The starting design is a 125-residue nanobody (VHH) directed at the bacterial 50S ribosomal protein L30, and it has no reliably modelled position on that target. All structures and binding effects described here are computed, and none has been measured. Residues are numbered sequentially along each chain, not by an antibody scheme.

Target sequence: MTDVATKPKGPSRRARKAAGGRAIKVTLVRSLIGSPRDQRETAKGLGLRKLRSHAVLEDTPAVRGMVRKIAHAVEVETVEKP

Starting nanobody sequence: QVQLVESGGGVVQPGRSLRLSCAASGSISSIRFMGWYRQAPGKQRELVASIMVGSGITNYADSVKGRFTISRDNSKNTMYLQMNSLKPEDTAVYYCYAMTNDDIDDDTVYVKFYWGQGTQVTVSS

Backbone model:
Amino acid sequence: MTDVATKPKGPSRRARKAAGGRAIKVTLVRSLIGSPRDQRETAKGLGLRKLRSHAVLEDTPAVRGMVRKIAHAVEVETVEKP
Amino acid sequence: QVQLVESGGGVVQPGRSLRLSCAASGSISSIRFMGWYRQAPGKQRELVASIMVGSGITNYADSVKGRFTISRDNSKNTMYLQMNSLKPEDTAVYYCYAMTNDDIDDDTVYVKFYWGQGTQVTVSS
């Protein structure tokens, strides 16, 4: 009699993130050339390095704050977490 | 996977200083931002400060501007929060976080967050 568990044990970190339920997809749609350095570096840190780049992020207050800095240059879309 | 370990918390009197540390290990080459959140009893977790890896550009909550300084030592993969002029309102558990980027395809990146266990800071007489 073998009770070999093939499923994950304990609370899943994935489940906690999924309990937040939603992600956002952020698309760079305007150039940040000529913009302040903090805006350009924020976009770079989010992976938005050129026009039409996309980033899929957890919808958290930290993320929303970063996106707000560049709100004029991005489109934001709420998506379901994969 | 990224692991984060905070240290440097403690009990101090108002007006004093503390320096928090957050050591990062694991898949650290993909870290793009690091920062600190805090959570006081019965309150929501709030952003304190963040720093972009590489450029060193920082961001602060209004409540800590001019008092707290975030910095990072790339050679040690360690982030610091220098907290000066501490007030009782700064009492909270401080959590460090890291944000990583993973490529999904040529045009799309998935961004993940990792959190430390927290370190208690108590400012009281």
């Amino acid at each position: 009699m073998t009770d070999v568990a093939t499923k994950p044990k304990g609370p899943s970190r994935r489940a906690r993130k999924a309990a937040g339920g939603r992600a956002i997809k952020v698309t760079l749609v305007r150039s940040l050339i000529g913009s302040p350095r903090d805006q350009r570096e924020t976009a770079k840190g989010l992976g938005l390095r050129k026009l039409r780049s996309h980033a899929v992020l957890e919808d958290t207050p930290a993320v929303r704050g970063m996106v707000r800095k560049i709100a004029h240059a991005v489109e934001v879309e709420t998506v379901e977490k994969p | 996977q990224v692991q984060l370990v905070e240290s440097g918390g403690g009990v101090v009197q108002p007006g004093r200083s503390l320096r928090l540390s957050c050591a990062a290990s694991g898949s650290i080459s993909s870290i793009r931002f690091m920062g600190w959140y805090r959570q006081a009893p019965g309150k929501q977790r709030e952003l304190v400060a963040s720093i972009m890896v590489g450029s060193g550009i920082t961001n602060y909550a209004d409540s800590v501007k001019g008092r707290f300084t975030i910095s990072r030592d790339n050679s040690k993969n360690t982030m610091y929060l220098q907290m000066n002029s501490l007030k009782p309102e700064d009492t909270a558990v401080y959590y460090c976080y890291a944000m990583t980027n993973d490529d999904i395809d040529d045009d799309t990146v998935y961004v993940k967050f990792y959190w430390g266990q927290g370190t208690q800071v108590t400012v009281s007489s």

The first design carries Y110F and K112F in CDR3 and scores below the start, which remains the running best. The substitutions remove a hydroxyl and a positive charge, but neither version docks convincingly, so no contact explains the decline.

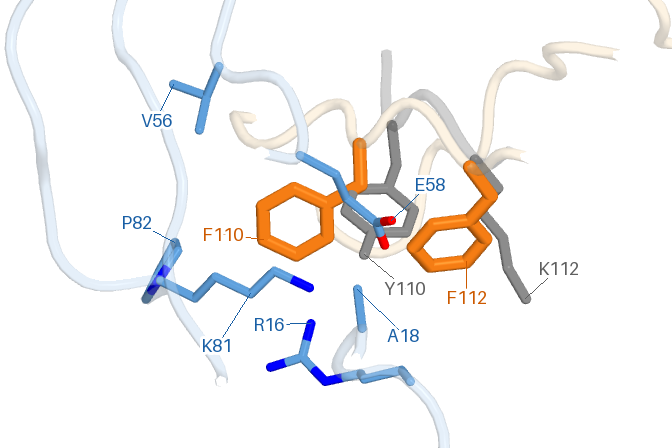
Y110F and K112F, with the old binder laid onto the new pose near target V56, E58 and P82; old side chains are gray, new ones orange and target residues blue. Each close-up shows one of several predicted models, with close polar atoms joined by dashes; the text follows the consensus of the predictions, so the two can differ.

With N59G in CDR2 and T108A and V109I in CDR3, predicted binding is weaker than at the start. Two polar side chains are lost and a nonpolar one grows, while the placement stays uncertain.

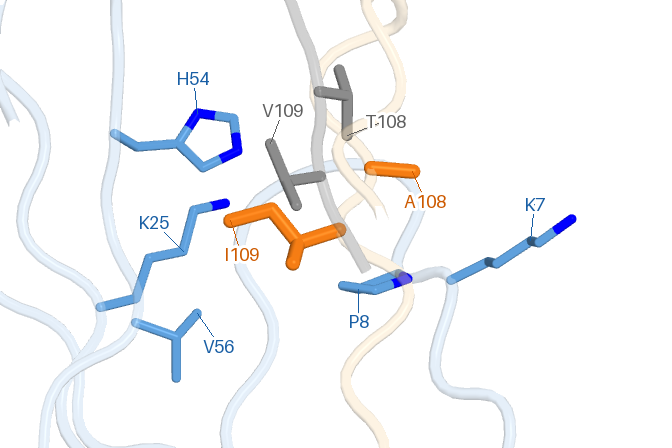
V109I and T108A, with the old binder laid onto the new pose near target K25, H54 and V56.

Combining S55G and N59I in CDR2 with T108L in CDR3 also gives a design that scores below the start. Three polar side chains go, and again no dependable interface emerges to interpret.

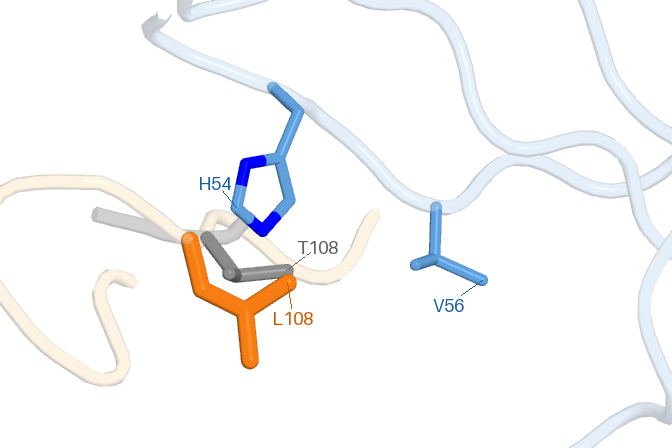
T108L with target H54 and V56.

R32T in CDR1 and N101G in CDR3 leave predicted binding essentially unchanged. The model now places the nanobody, with T32 hydrogen bonding to the backbone of target G45 and G101 making no lasting contact. Neither substitution is kept.

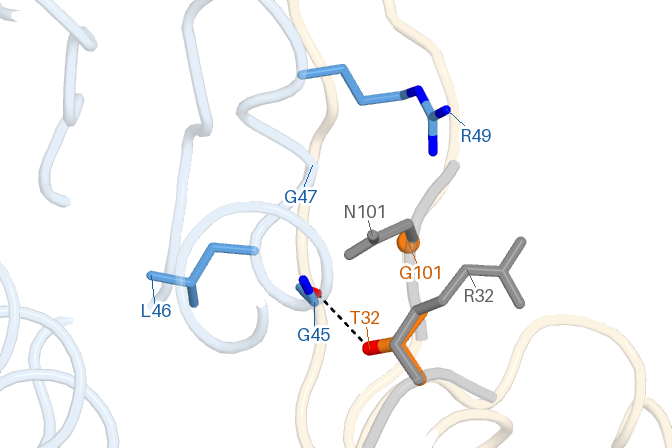
R32T and N101G with target G45, L46, G47 and R49.

The design with D103T and V109T in CDR3 is expected to be a stronger binder than the start and becomes the running best. It has a defined pose, in which T109 rests against target G47 and forms backbone hydrogen bonds with the strand residues H54 and V56. T103 only grazes target R49. Threonine's branched side chain suits an extended backbone, but so does valine's, and the gain cannot be assigned to either substitution alone.

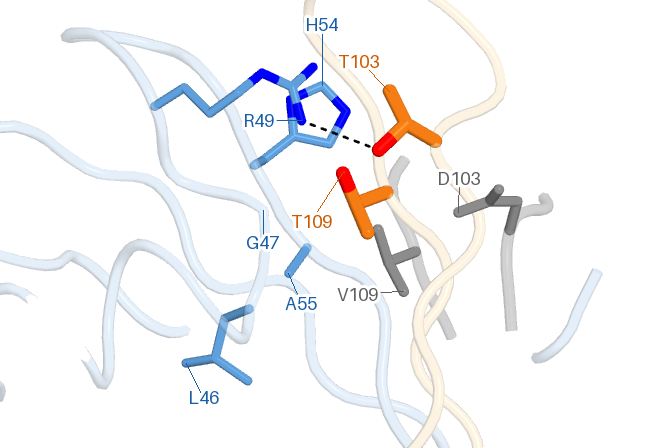
V109T and D103T with target G47, R49, H54 and A55.

M52I in CDR2, together with the reversion T109V, scores below the running best. Isoleucine lies against target E41 as methionine did. V109 keeps the backbone bonds and adds contact with target A55, but binder V111 loses its packing against target L46. That lost hydrophobic contact may contribute.

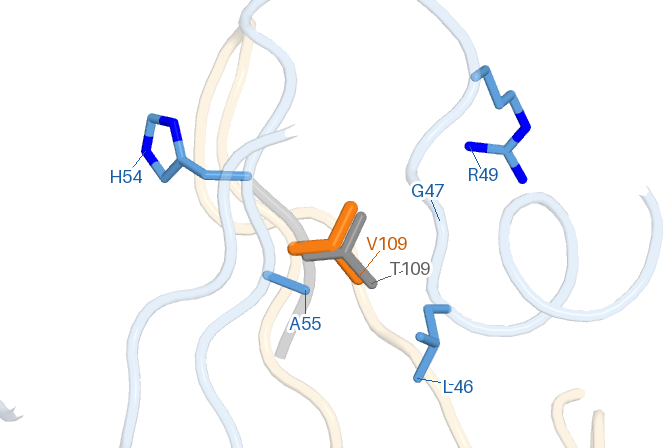
T109V with target L46, G47, H54 and A55.

Predicted binding is weaker with T103V and Y110S in CDR3. Position 103 remains marginal to target R49. The Y110 ring lay against target V56 and P82, whereas the small serine only brushes V56. Losing this nonpolar cover is a plausible cost, even though binder M52 gains contact with target D38.

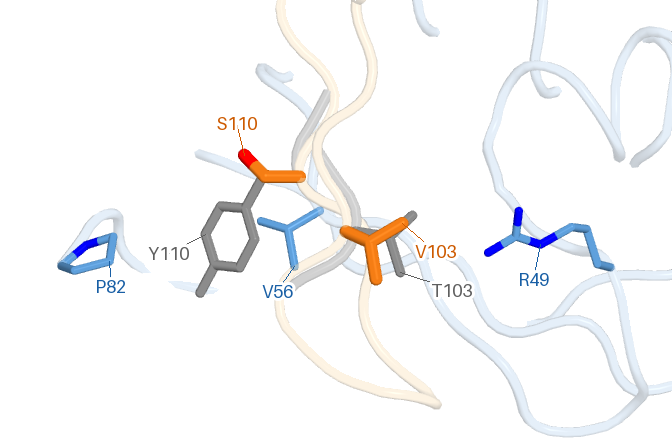
Y110S and T103V with target R49, V56 and P82.

S55Y in CDR2 and D107N in CDR3 yield a design expected to be a weaker binder, and its placement becomes uncertain. In the running best, S55 sits at the edge of target R37 and E41, while D107 forms a salt bridge with target K50 and hydrogen bonds to H54. Either the added bulk or the lost charge could be responsible.

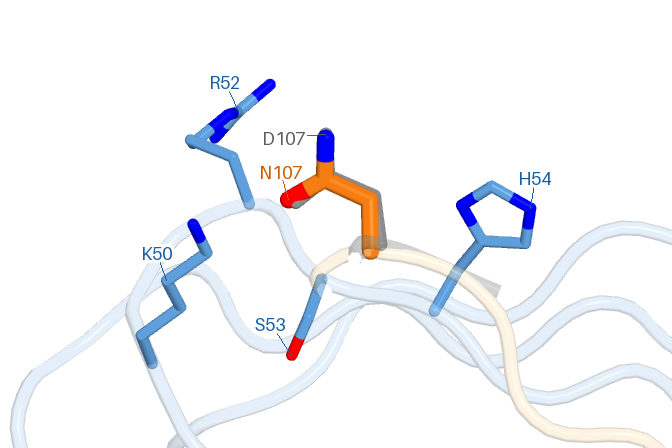
D107N with target K50, S53 and H54.

The CDR3 pair M99L and T109V scores below the running best. M99 reached target G45, L46 and M66, but the shorter, branched leucine reaches only M66. V109 retains the backbone bonds and loses contact with target G47. Both designs that restore this valine fare worse, which hints at a preference for threonine, although neither tests it alone.

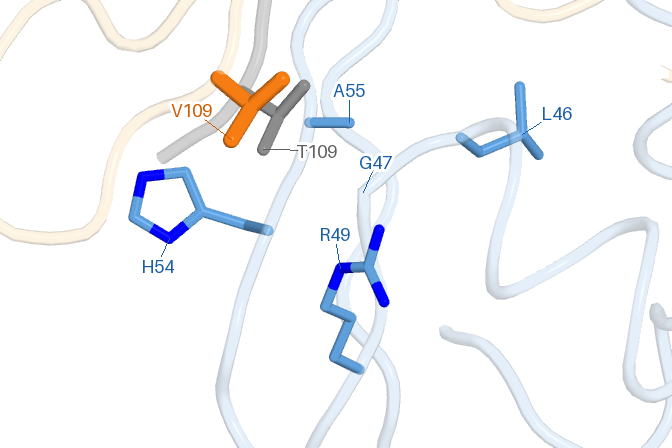
T109V with target G47, H54 and A55.

With N101D and Y110L in CDR3, predicted binding is much weaker and the model no longer settles on a pose. N101 had a hydrogen bond to the backbone of target G45, and aspartate cannot donate such a bond to a carbonyl. Leucine also removes the ring that covered target V56 and P82. Either change may matter.

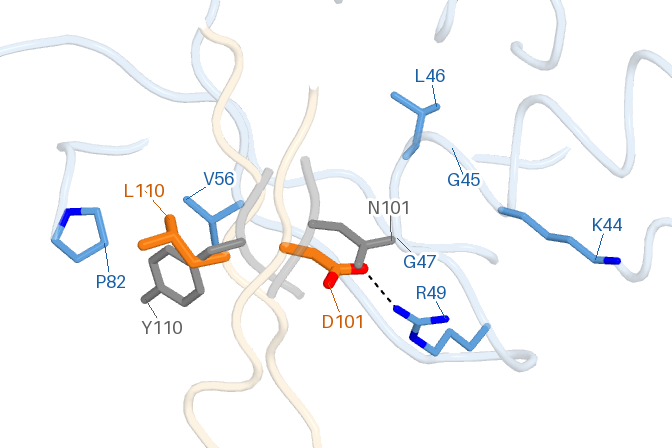
Y110L and N101D with target G45, V56 and P82.

D107N and F113V in CDR3 produce a design that scores above the running best and replaces it. N107 gives up the salt bridge to target K50 but keeps the hydrogen bonds with H54. F113 lay against target V63 and M66, whereas the smaller valine only skims E58, T60 and V63. Binder M99 trades target L46 for V63, and binder M52 and S55 gain packing against target D38 and E41, respectively. Removing the ring may let the nanobody settle differently. The salt bridge appears dispensable, making S55Y the likelier cause of the earlier decline with D107N.

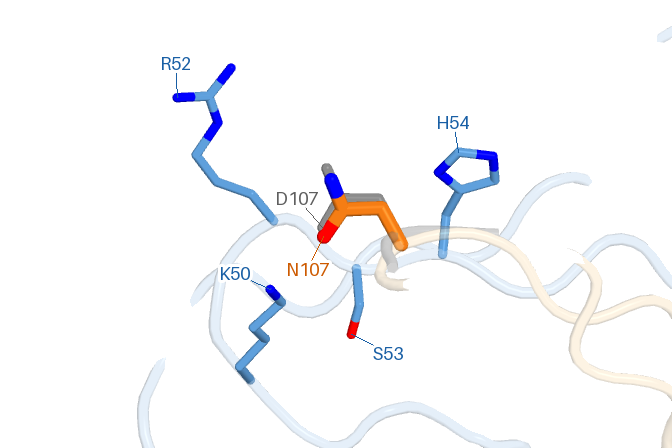
D107N with target K50, S53 and H54.

A design with M52V in CDR2 and M99Y and T109F in CDR3 is expected to be a much weaker binder, and it lacks a reliable pose. M52 had contacted target D38, E41 and T42, M99 had met V63 and M66, and T109 had fitted against L46, G47 and A55. Aromatic rings may be too large for the latter two sites, though the shortening at position 52 could also contribute.

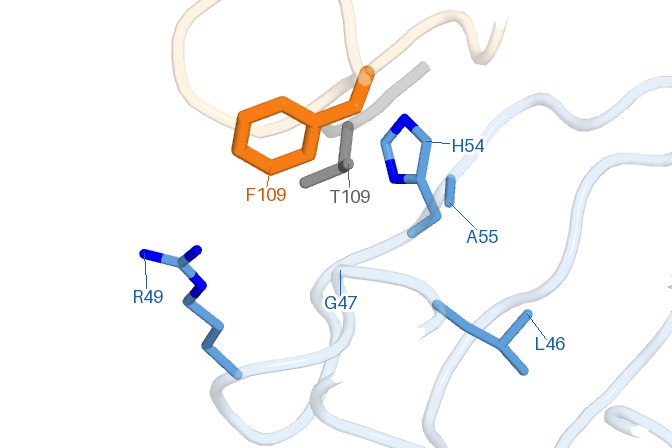
T109F with target L46, G47, H54 and A55.

Predicted binding is stronger with M52I in CDR2 and N101T and T103P in CDR3, and all three are carried forward. The contacts do not explain the gain. I52 keeps only target E41, T101 loses the hydrogen bond to target G45, and P103 loses one that T103 had formed with target R49. Binder R32 and T109 also lose packing against target G45 and G47, respectively. Proline may help by restricting the loop's flexibility. The result also suggests that T109V was the liability when it accompanied M52I.

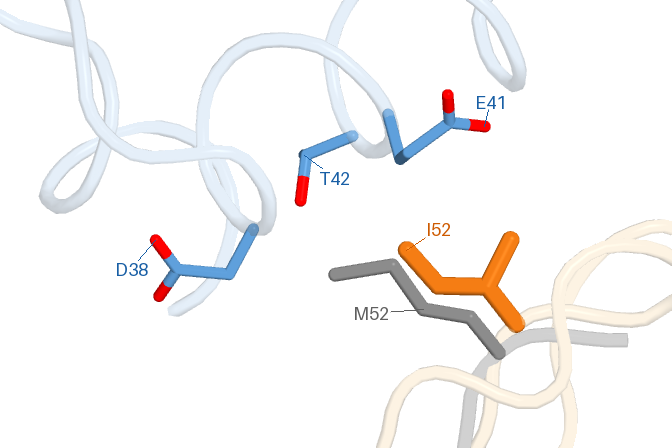
M52I with target D38, E41 and T42.

The CDR3 substitutions D102T, I104L, N107D and K112P together score above the running best and are adopted. L104 packs against target P82, where isoleucine made no lasting contact. Position 102 stays uninvolved, and P112 comes just within reach of target E58. The restored D107 keeps only its backbone pairing with target H54. Binder V111 and V113 gain packing against target L46 and E58, respectively, while binder T108 loses a hydrogen bond to H54 and T109 loses contact with L46. New packing and a stiffer loop are both plausible contributors.

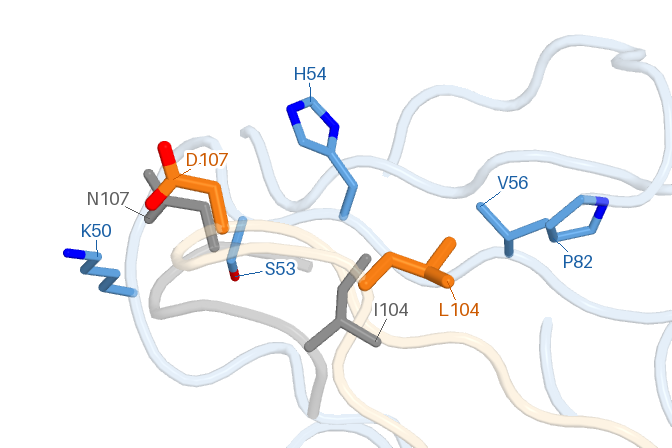
N107D and I104L with target K50, H54 and P82.

F33L in CDR1, with M99V and D107E in CDR3, scores far below the running best. F33 spanned target T42, G45, L46 and M66, and M99 touched V63 and M66, but each smaller replacement retains only M66. E107 preserves the backbone pairing with target H54. Reduced coverage of the largely nonpolar helical surface is the likeliest explanation.

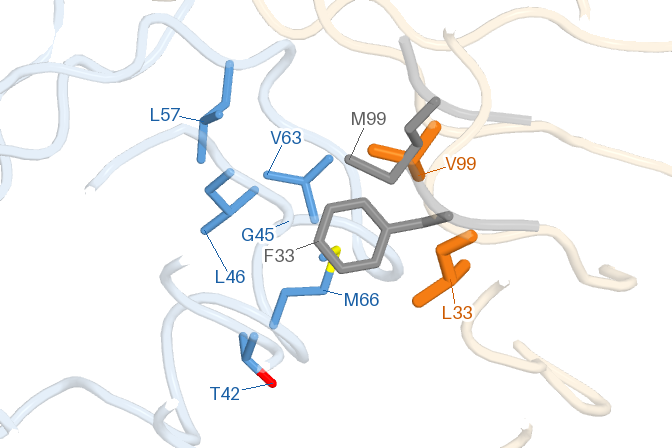
F33L and M99V with target T42, G45, L46, V63 and M66.

With L104I and V113Q in CDR3, predicted binding is much weaker. I104 still meets target P82. Q113 exchanges valine's packing against target E58 for hydrogen bonds to the E58 backbone and T60, plus contact with T60 and V63, and the backbone of binder D106 gains a bond to target R49. However, binder F33 loses target T42 and L46, and binder V111 also loses L46. The longer glutamine may shift the nanobody, gaining polar bonds at the expense of hydrophobic packing.

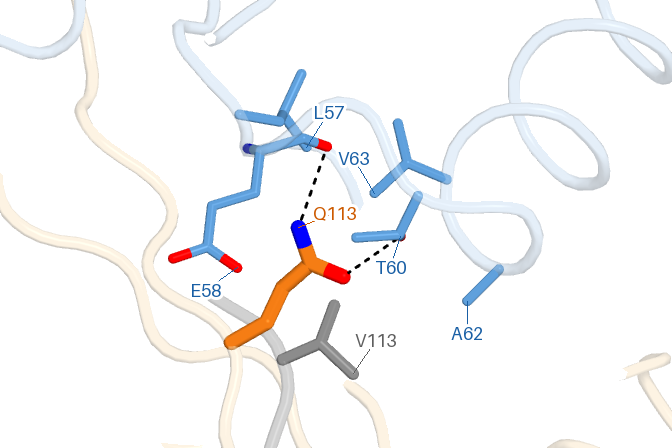
V113Q with target E58, T60 and V63.

The best design overall is therefore the one that introduced D102T, I104L, N107D and K112P. It differs from the start by M52I, N101T, D102T, D103P, I104L, V109T, K112P and F113V. It has a confidently modelled interface and is expected to be a much stronger binder than the start.

Final nanobody sequence: QVQLVESGGGVVQPGRSLRLSCAASGSISSIRFMGWYRQAPGKQRELVASIIVGSGITNYADSVKGRFTISRDNSKNTMYLQMNSLKPEDTAVYYCYAMTTTPLDDDTTYVPVYWGQGTQVTVSS

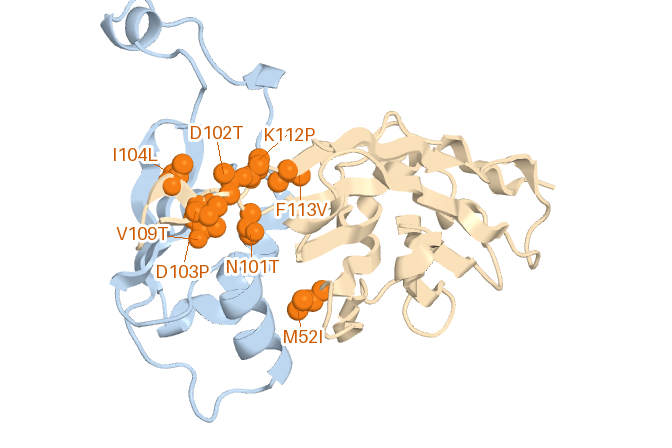
The final complex, with the target pale blue, the binder pale orange and side chains that differ from the start as orange spheres.

The predictions favor a binder that pairs with the target's strand and covers the neighboring helices, although every preference is inferred from combined substitutions. Binder residues 107, 109 and 111 supply backbone hydrogen bonds to target H54 and V56. Threonine is favored at 109, while 107 accepts aspartate or asparagine. The surrounding packing calls for an aromatic ring at 110 against target V56 and P82, valine at 111 against L46 and L57, phenylalanine at 33 across T42, G45, L46 and M66, and a long, flexible methionine at 99 against V63 and M66. At the margins, binder L104 meets target P82, framework Y37 meets P61, and I52, S55 and I57 lie against the helix around E41. A small nonpolar residue suits binder position 113, and prolines are accommodated at 103 and 112.

The predictions disfavor smaller side chains at binder positions 33, 99 and 110, aromatic bulk at 55, 99 and 109, and added hydrogen bonds that come at the cost of packing against target L46.